The target is an Hpt protein from Sediminispirochaeta, or possibly one domain of it. The site is a largely helical surface with an adjoining loop, and the binder is a 119-residue nanobody.

Target sequence: MRCMETIIHFDAAESALRLDRETLLMLLDAFFSTREDYIKPIKGAIESRDAEALRSEAHRLKGAANNLRVTKIGTLAQTLEKSSSDADPSLLLSTLEQIEVSFSAGEKELSVLKSEV

Starting nanobody: EVQLVESGGGVVQPGGSLRLSCAASGSIFDSYIAAWYRQAPGKQRELVALIFGDVFIDSADSVKGRFTISRVNAKDTVYLQMNSLRPEDTALYYCYMLFGYDDGADAYWGQGTLVTVSS

A model of the two together, with the target as the first chain:
Amino acid sequence: MRCMETIIHFDAAESALRLDRETLLMLLDAFFSTREDYIKPIKGAIESRDAEALRSEAHRLKGAANNLRVTKIGTLAQTLEKSSSDADPSLLLSTLEQIEVSFSAGEKELSVLKSEV
Amino acid sequence: EVQLVESGGGVVQPGGSLRLSCAASGSIFDSYIAAWYRQAPGKQRELVALIFGDVFIDSADSVKGRFTISRVNAKDTVYLQMNSLRPEDTALYYCYMLFGYDDGADAYWGQGTLVTVSS
């Protein structure tokens, strides 16, 4: 049985951001609910082979994810950022697919976190 | 060393307006999250409004339609425009900023600026 990787490092985010639980949940909800504002430009940049746009959009996603301690998405975004000029488009799209899966998994985790206490 | 300085508080009549500002002093100005909180006497601190990057801005339901958070481009300054003020809005207003770096972020709180709404 494969171990499920945690998407939202909530305790680390609470400690680092020094925000109340309600505000942190709201920020996470905003991040996950706007996923297409990150995914759509990244996909477009890969498909048009625009390495500079890909690097820029991947950097933006990395920042947002890491600031909220959604570090798997941050790491995957960093991979896109670093590979933007060199990698085969099929590898870039595979990495984007992992980002999309991670967004979906994180949305489920967020649902659970919102239902607690 | 980053310090947040709030200004713009004061005494205003019901129905009036105020604009609060929060300026970061120090160095790094990629504030990724900025927010305004308030704390009335005897109450817990509550979120009033926040801005998340350049794409998303939100206000608490209690002040929706009356308060607007905004950011000035060339400066790391965040504003809270407060319209149609009510006595219930009387509180100490605090600025919060999260400054993003390549591998992390640092959170800062201001000292607060007092807003009093009374006739």
């Amino acid at each position: 049985m494969r171990c499920m990787e945690t998407i939202i490092h909530f305790d680390a985010a609470e400690s680092a951001l020094r925000l109340d639980r309600e505000t942190l949940l709201m920020l996470l909800d905003a991040f996950f609910s706007t996923r297409e504002d990150y995914i759509k430009p990244i996909k477009g940049a890969i498909e048009s082979r625009d390495a500079e746009a890909l690097r820029s959009e991947a950097h933006r996603l990395k920042g947002a994810a890491n600031n909220l301690r959604v570090t798997k998405i941050g790491t995957l975004a960093q991979t896109l950022e670093k590979s933007s000029s060199d990698a085969d488009p099929s590898l870039l799209l595979s990495t984007l697919e992992q980002i999309e899966v991670s967004f979906s998994a994180g949305e489920k985790e967020l649902s659970v976190l919102k239902s607690e206490v | 060393e980053v310090q947040l300085v709030e200004s713009g508080g004061g005494v205003v009549q019901p129905g009036g307006s105020l604009r609060l500002s929060c300026a970061a002093s120090g160095s790094i100005f990629d504030s990724y999250i900025a927010a305004w909180y308030r704390q009335a006497p005897g109450k817990q601190r509550e979120l009033v409004a926040l801005i998340f990057g350049d794409v998303f801005i939100d206000s608490a339901d209690s002040v929706k339609g009356r308060f607007t958070i905004s950011r000035v481009n060339a400066k790391d300054t965040v504003y809270l425009q407060m319209n149609s003020l009510r006595p219930e809005d009387t509180a100490l207003y605090y600025c919060y900023m999260l400054f993003g770096y390549d591998d992390g972020a640092d959170a800062y709180w201001g000292q607060g600026t007092l807003v009093t709404v009374s006739s």

Numbering is sequential along each chain, with no antibody scheme applied. All structures and binding changes here are computational predictions, and none was measured.

At the start, the nanobody's CDR2 covered a hydrophobic patch around target Met26, Leu27 and Ala30. CDR1 and CDR3 met target Asn67, while framework Tyr37 and CDR3 Tyr96 hydrogen-bonded to the target stretch from Leu17 to Thr23. Each variant was built on and compared with the best design so far, called the template.

The first swap was Gly104 to Pro in CDR3, where the glycine had grazed target Asn67 and Arg69. Predicted binding was essentially unchanged, so the template stayed. Proline made no lasting contact, suggesting that this position contributed little.

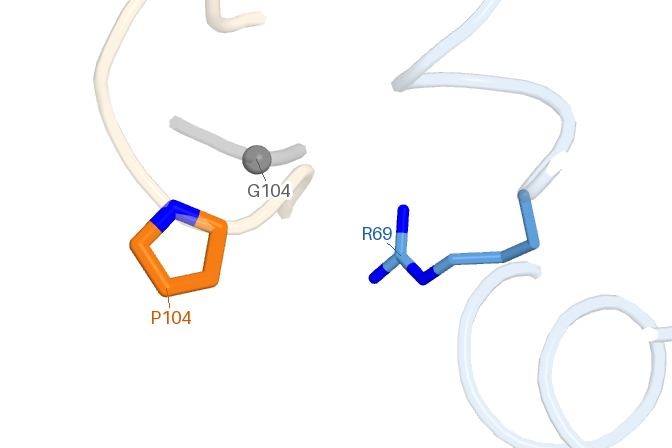
Gly104 to Pro near target Arg69, with the old side chain in gray, the new one in orange and target residues in blue. The close-ups each come from a single predicted structure, whose polar contacts are dashed; the text follows the consensus of the predictions, so the two can differ.

Asp58 to Lys in CDR2 came together with Gly100 to Ser in CDR3. The old residues had brushed target Met26 and Asn67, respectively. The calculation had no real preference, and neither swap was kept. Lysine settled against Met26, but binder Leu50 lost that same contact, and serine only skimmed target Gly63 and Asn67.

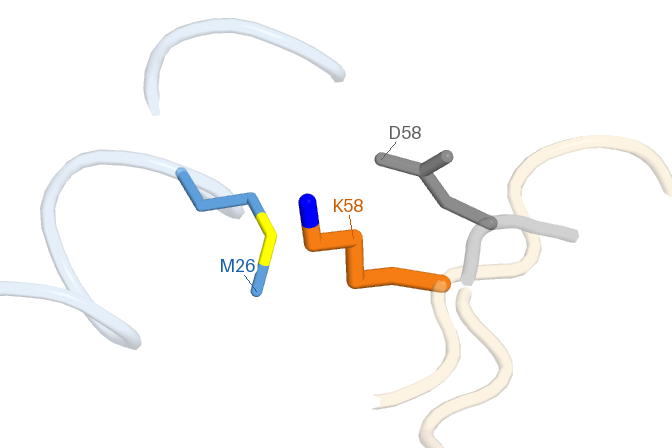
Asp58 to Lys beside target Met26.

Another variant changed Asp58 to Tyr alone, again at the edge of target Met26. This gave a predicted gain and became the template. Tyrosine rested against the methionine, whose nonpolar, sulfur-containing side chain probably suits an aromatic ring better than a charged group.

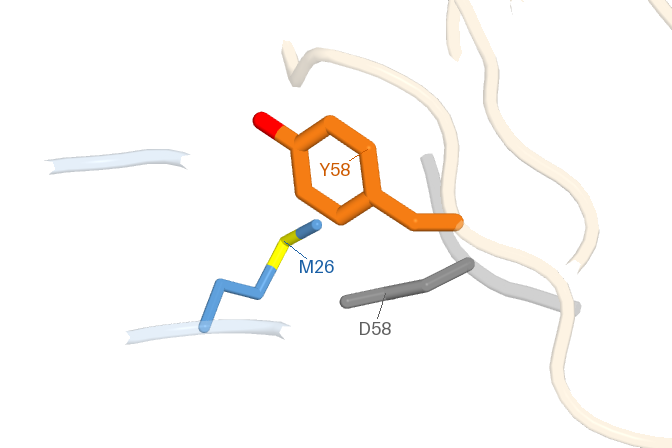
Asp58 to Tyr beside target Met26.

Tyr96 to Phe altered a residue that hydrogen-bonded to the backbone of target Leu17 and lay against Leu19. The result was a predicted loss. Phenylalanine touched Leu17 but had no hydroxyl to bond with, and binder Tyr37 also lost its hydrogen bonds to target Asp20 and Thr23. The hydroxyl may help hold this whole stretch in register.

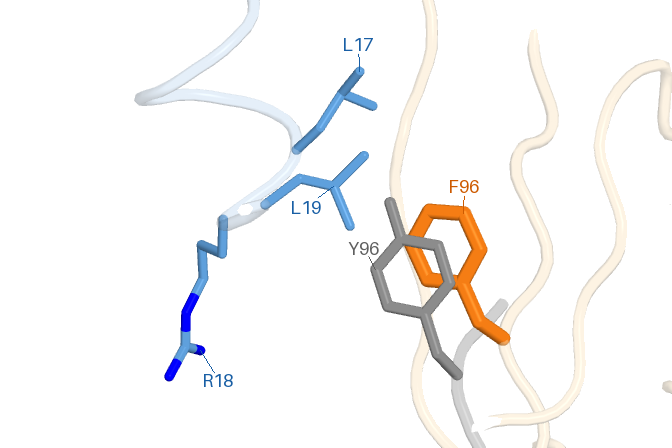
Tyr96 to Phe with target Leu17, Arg18 and Leu19.

Leu50 to Tyr in CDR2 was paired with Gly100 to His. The leucine had sat against target Leu27, and the glycine lightly touched Asn67. The calculation strongly disfavored the pair and could not place the nanobody reliably. Both swaps added bulk, so crowding is plausible, but neither can be singled out.

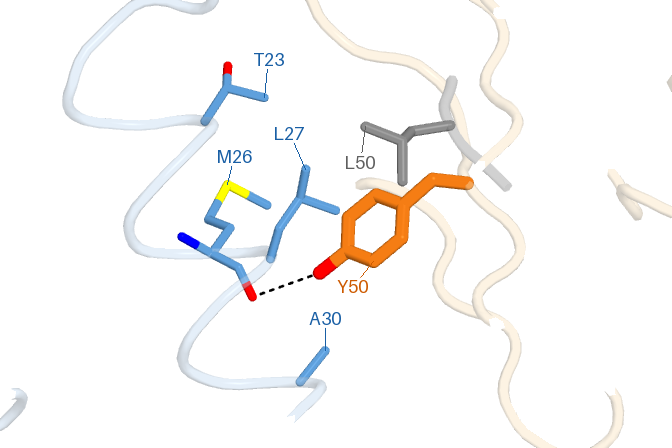
Leu50 to Tyr near target Thr23, Met26, Leu27 and Ala30.

Phe52 to Met changed a CDR2 residue nestled among target Leu27, Phe31, Ala64 and Leu68. The calculation favored it, and it joined Tyr58 in the template. Methionine kept only the leucine contacts, while binder Leu47 reached target Thr23 and binder Phe56 reached Leu27. A slimmer, flexible side chain may have let its neighbors settle closer.

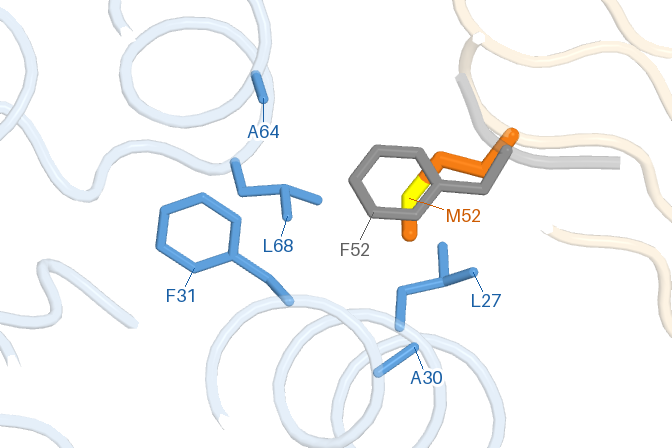
Phe52 to Met among target Leu27, Ala30, Phe31, Ala64 and Leu68.

In CDR1, Ile33 to Arg replaced a residue in light contact with target Leu17 and Leu27. A large predicted loss followed, with no trustworthy binding orientation. A long, charged side chain would probably be hard to bury between these leucines.

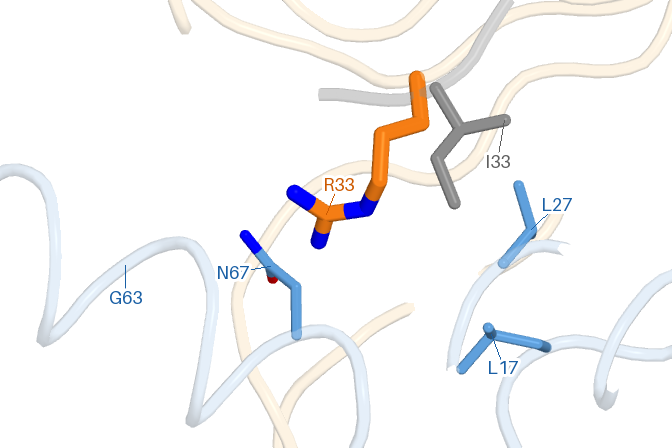
Ile33 to Arg, with the variant laid onto the earlier design's pose, near target Leu17, Leu27, Gly63 and Asn67.

Tyr96 to Lys returned to the residue that bonded to target Leu17 and leaned on Leu19. This was heavily disfavored by the calculation. The nanobody shifted, and lysine merely grazed target Ala16. Lysine can donate hydrogen bonds, but it apparently could not stand in for a rigid, uncharged ring here.

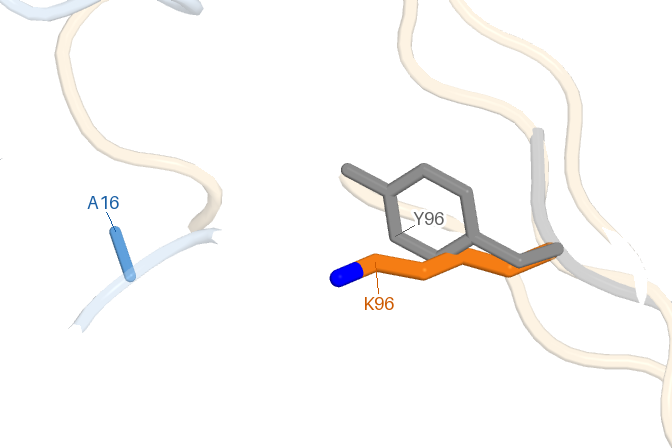
Tyr96 to Lys near target Ala16, with the old binder laid onto the new pose.

Tyr32 to Met in CDR1 was combined with Gly104 to Gln. The tyrosine had covered target Ala64 and Asn67, and the glycine just reached Arg69. Together they produced a predicted loss. Methionine kept the tyrosine's partners, glutamine found no stable partner, and binder Leu47 left target Thr23. Losing the flat ring may have mattered, though the swaps were not separated.

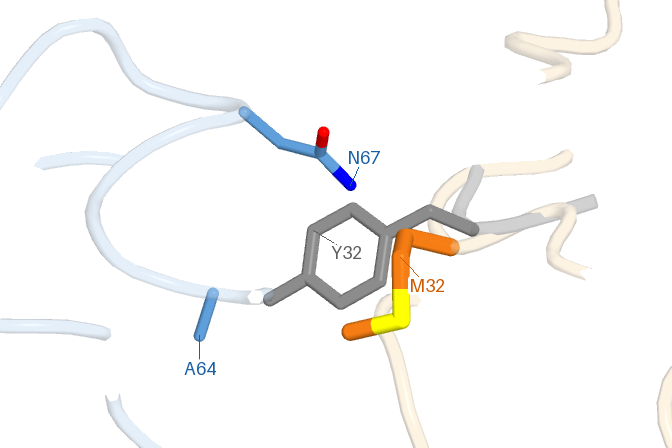
Tyr32 to Met against target Ala64 and Asn67.

Asp54 to Trp changed a CDR2 residue in marginal contact with target Arg60. The predicted loss was large. Tryptophan made no persistent target contact. Lost charge attraction or a disturbed loop could be responsible, but the contacts alone do not explain so large an effect.

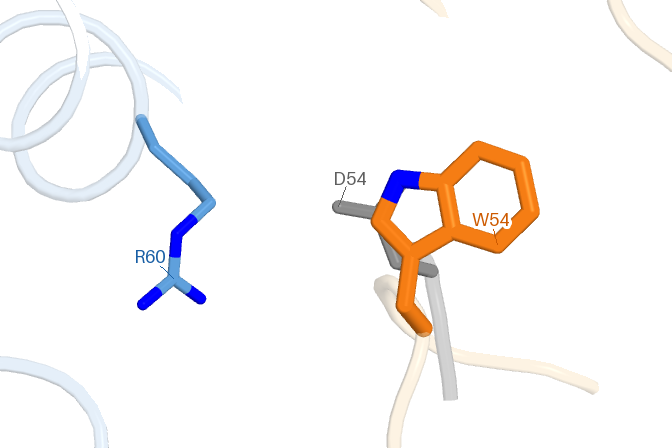
Asp54 to Trp near target Arg60.

Next came Met52 to Leu, where methionine bridged target Leu27 and Leu68. The calculation came down strongly against it. Leucine touched only Leu27, and binder Leu47 lost target Thr23. Both phenylalanine and methionine had reached Leu68, so the shorter, branched leucine probably lacked the reach or shape.

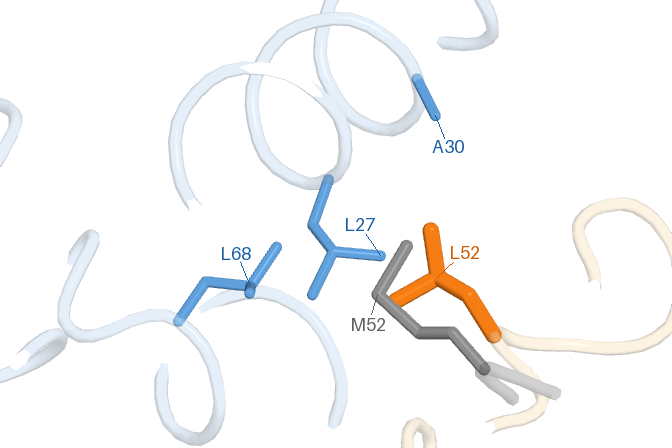
Met52 to Leu with target Leu27, Ala30 and Leu68.

Tyr96 to His put a smaller polar ring in place of the one engaging target Leu17 and Leu19. It brought a large predicted loss. Histidine lay against Leu17 without the backbone hydrogen bond, likely being too short to make it. The nanobody shifted, and new bonds from binder Asp30 to target His59 and from the binder Ile33 backbone to target Asn67 did not compensate.

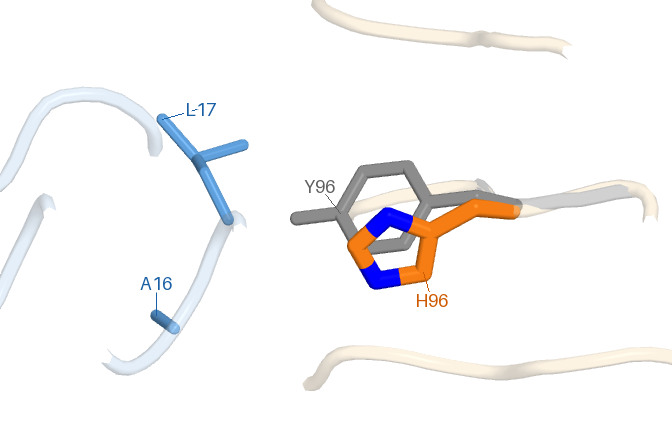
Tyr96 to His near target Ala16 and Leu17, with the old binder laid onto the new pose.

Tyr32 to His made the same substitution over target Ala64 and Asn67. The calculation disfavored it. Histidine kept those partners, but binder Met52 moved from target Leu68 toward Ala30 and Phe31, and binder Leu47 lost target Thr23. The smaller, more polar ring may have supported the surrounding fit less well.

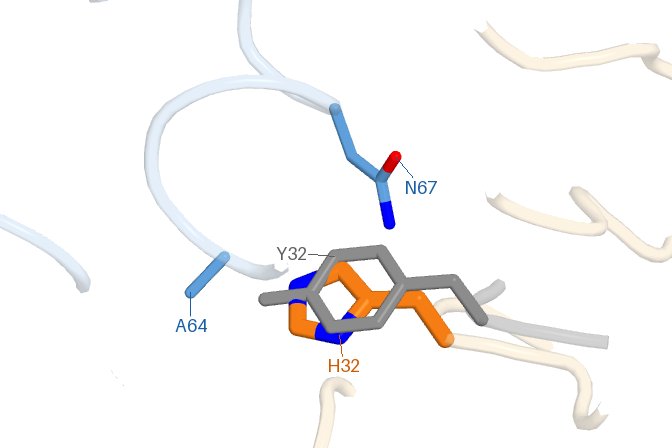
Tyr32 to His against target Ala64 and Asn67.

Tyr96 to Leu placed an aliphatic side chain where tyrosine met the target's Leu17 backbone and Leu19. The outcome was a steep predicted loss. Leucine hardly reached Leu19, and binder Asp102 ended up near the like-charged target Glu81. Every replacement tried at 96 lost the backbone hydrogen bond, and those that also lacked the six-membered ring fared worst, suggesting that both features mattered.

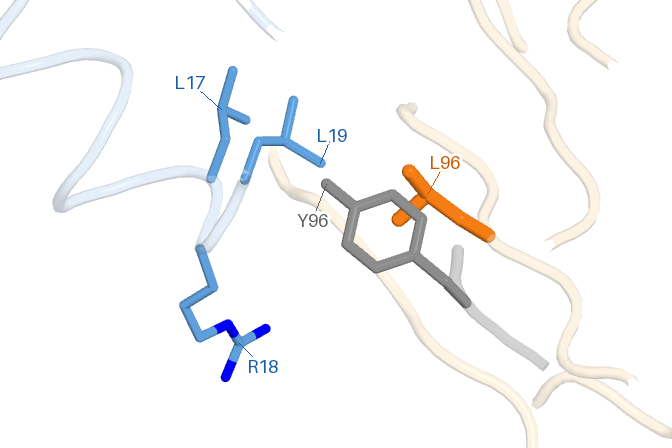
Tyr96 to Leu with target Leu17, Arg18 and Leu19.

Leu98 to Phe and Asp106 to Glu were made together in CDR3. The leucine had contacted target Leu17, and the aspartate had skimmed Ala16. The pair yielded a predicted gain and was carried into the template. Phenylalanine spanned target Leu17 and Asn67, while glutamate had no stable contact. Binder Ile33 also closed on Leu17, and binder Tyr101 gained contact with target Asn66 and a backbone hydrogen bond to Asn67. The larger ring may have filled space better, but neither swap was tested alone.

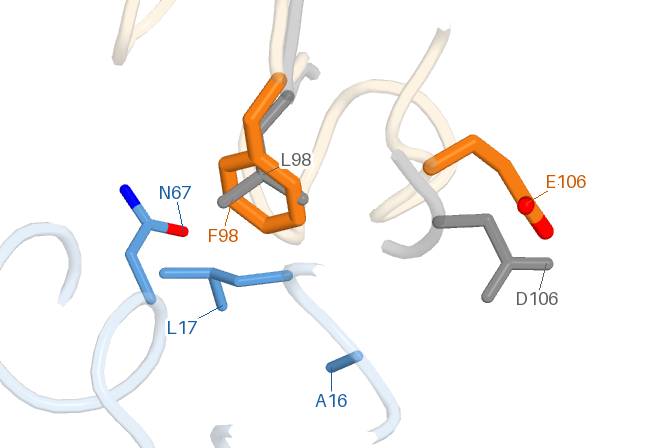
Leu98 to Phe and Asp106 to Glu with target Ala16, Leu17 and Asn67.

Tyr32 to Phe removed the hydroxyl from the ring over target Ala64 and Asn67. The calculation showed no clear change, so tyrosine stayed. Phenylalanine held those contacts and added target Leu68. Given the methionine and histidine variants, the six-membered ring seemed to matter here, while the hydroxyl was dispensable.

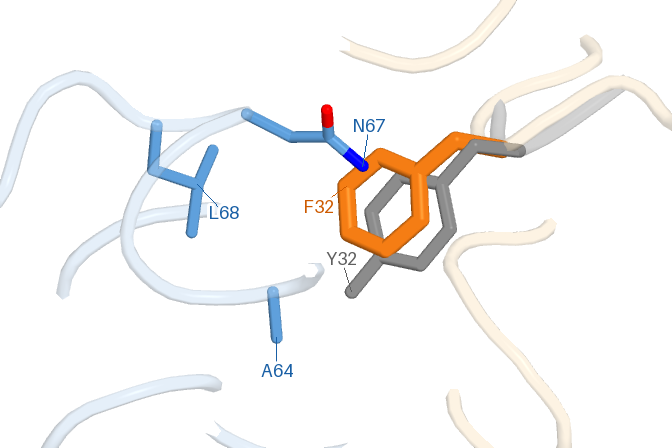
Tyr32 to Phe with target Ala64, Asn67 and Leu68.

The best design carried Phe52 to Met, Asp58 to Tyr, Leu98 to Phe and Asp106 to Glu. It showed a large predicted gain over the start, with a confidently modelled interface.

Final nanobody: EVQLVESGGGVVQPGGSLRLSCAASGSIFDSYIAAWYRQAPGKQRELVALIMGDVFIYSADSVKGRFTISRVNAKDTVYLQMNSLRPEDTALYYCYMFFGYDDGAEAYWGQGTLVTVSS

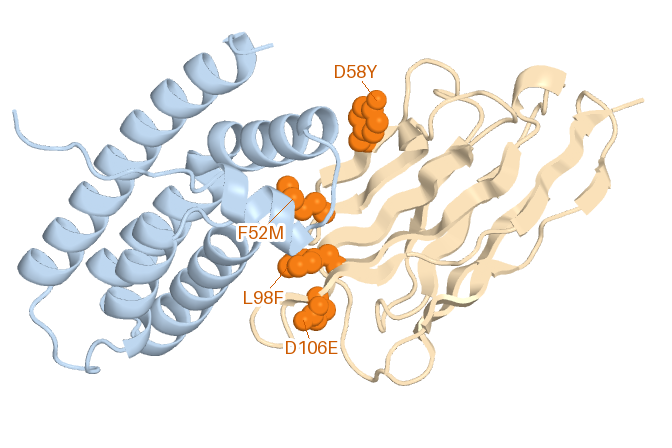
The whole final complex, with the target in pale blue, the binder in pale orange and side chains that differ from the start as orange spheres.

For this target, the predictions favor tyrosine at binder position 96, bonded to the target's Leu17 backbone, with binder Tyr37 bonding to target Asp20 and Thr23. On the hydrophobic patch, they favor methionine at 52 to bridge target Leu27 and Leu68, and tyrosine at 58 against target Met26, alongside binder Leu50 and Phe56. Around target Asn67, they favor tyrosine or phenylalanine at 32 and probably phenylalanine at 98, which was tested only with Glu106.

The predictions argue against every replacement tried for binder Tyr96, as well as arginine at 33, leucine at 52, histidine at 32 and tryptophan at 54. The same goes for Tyr50 combined with His100, and Met32 combined with Gln104. Keeping a contact was often not enough in these models, and the side chain's reach, shape and hydrogen bonding appeared to count as well.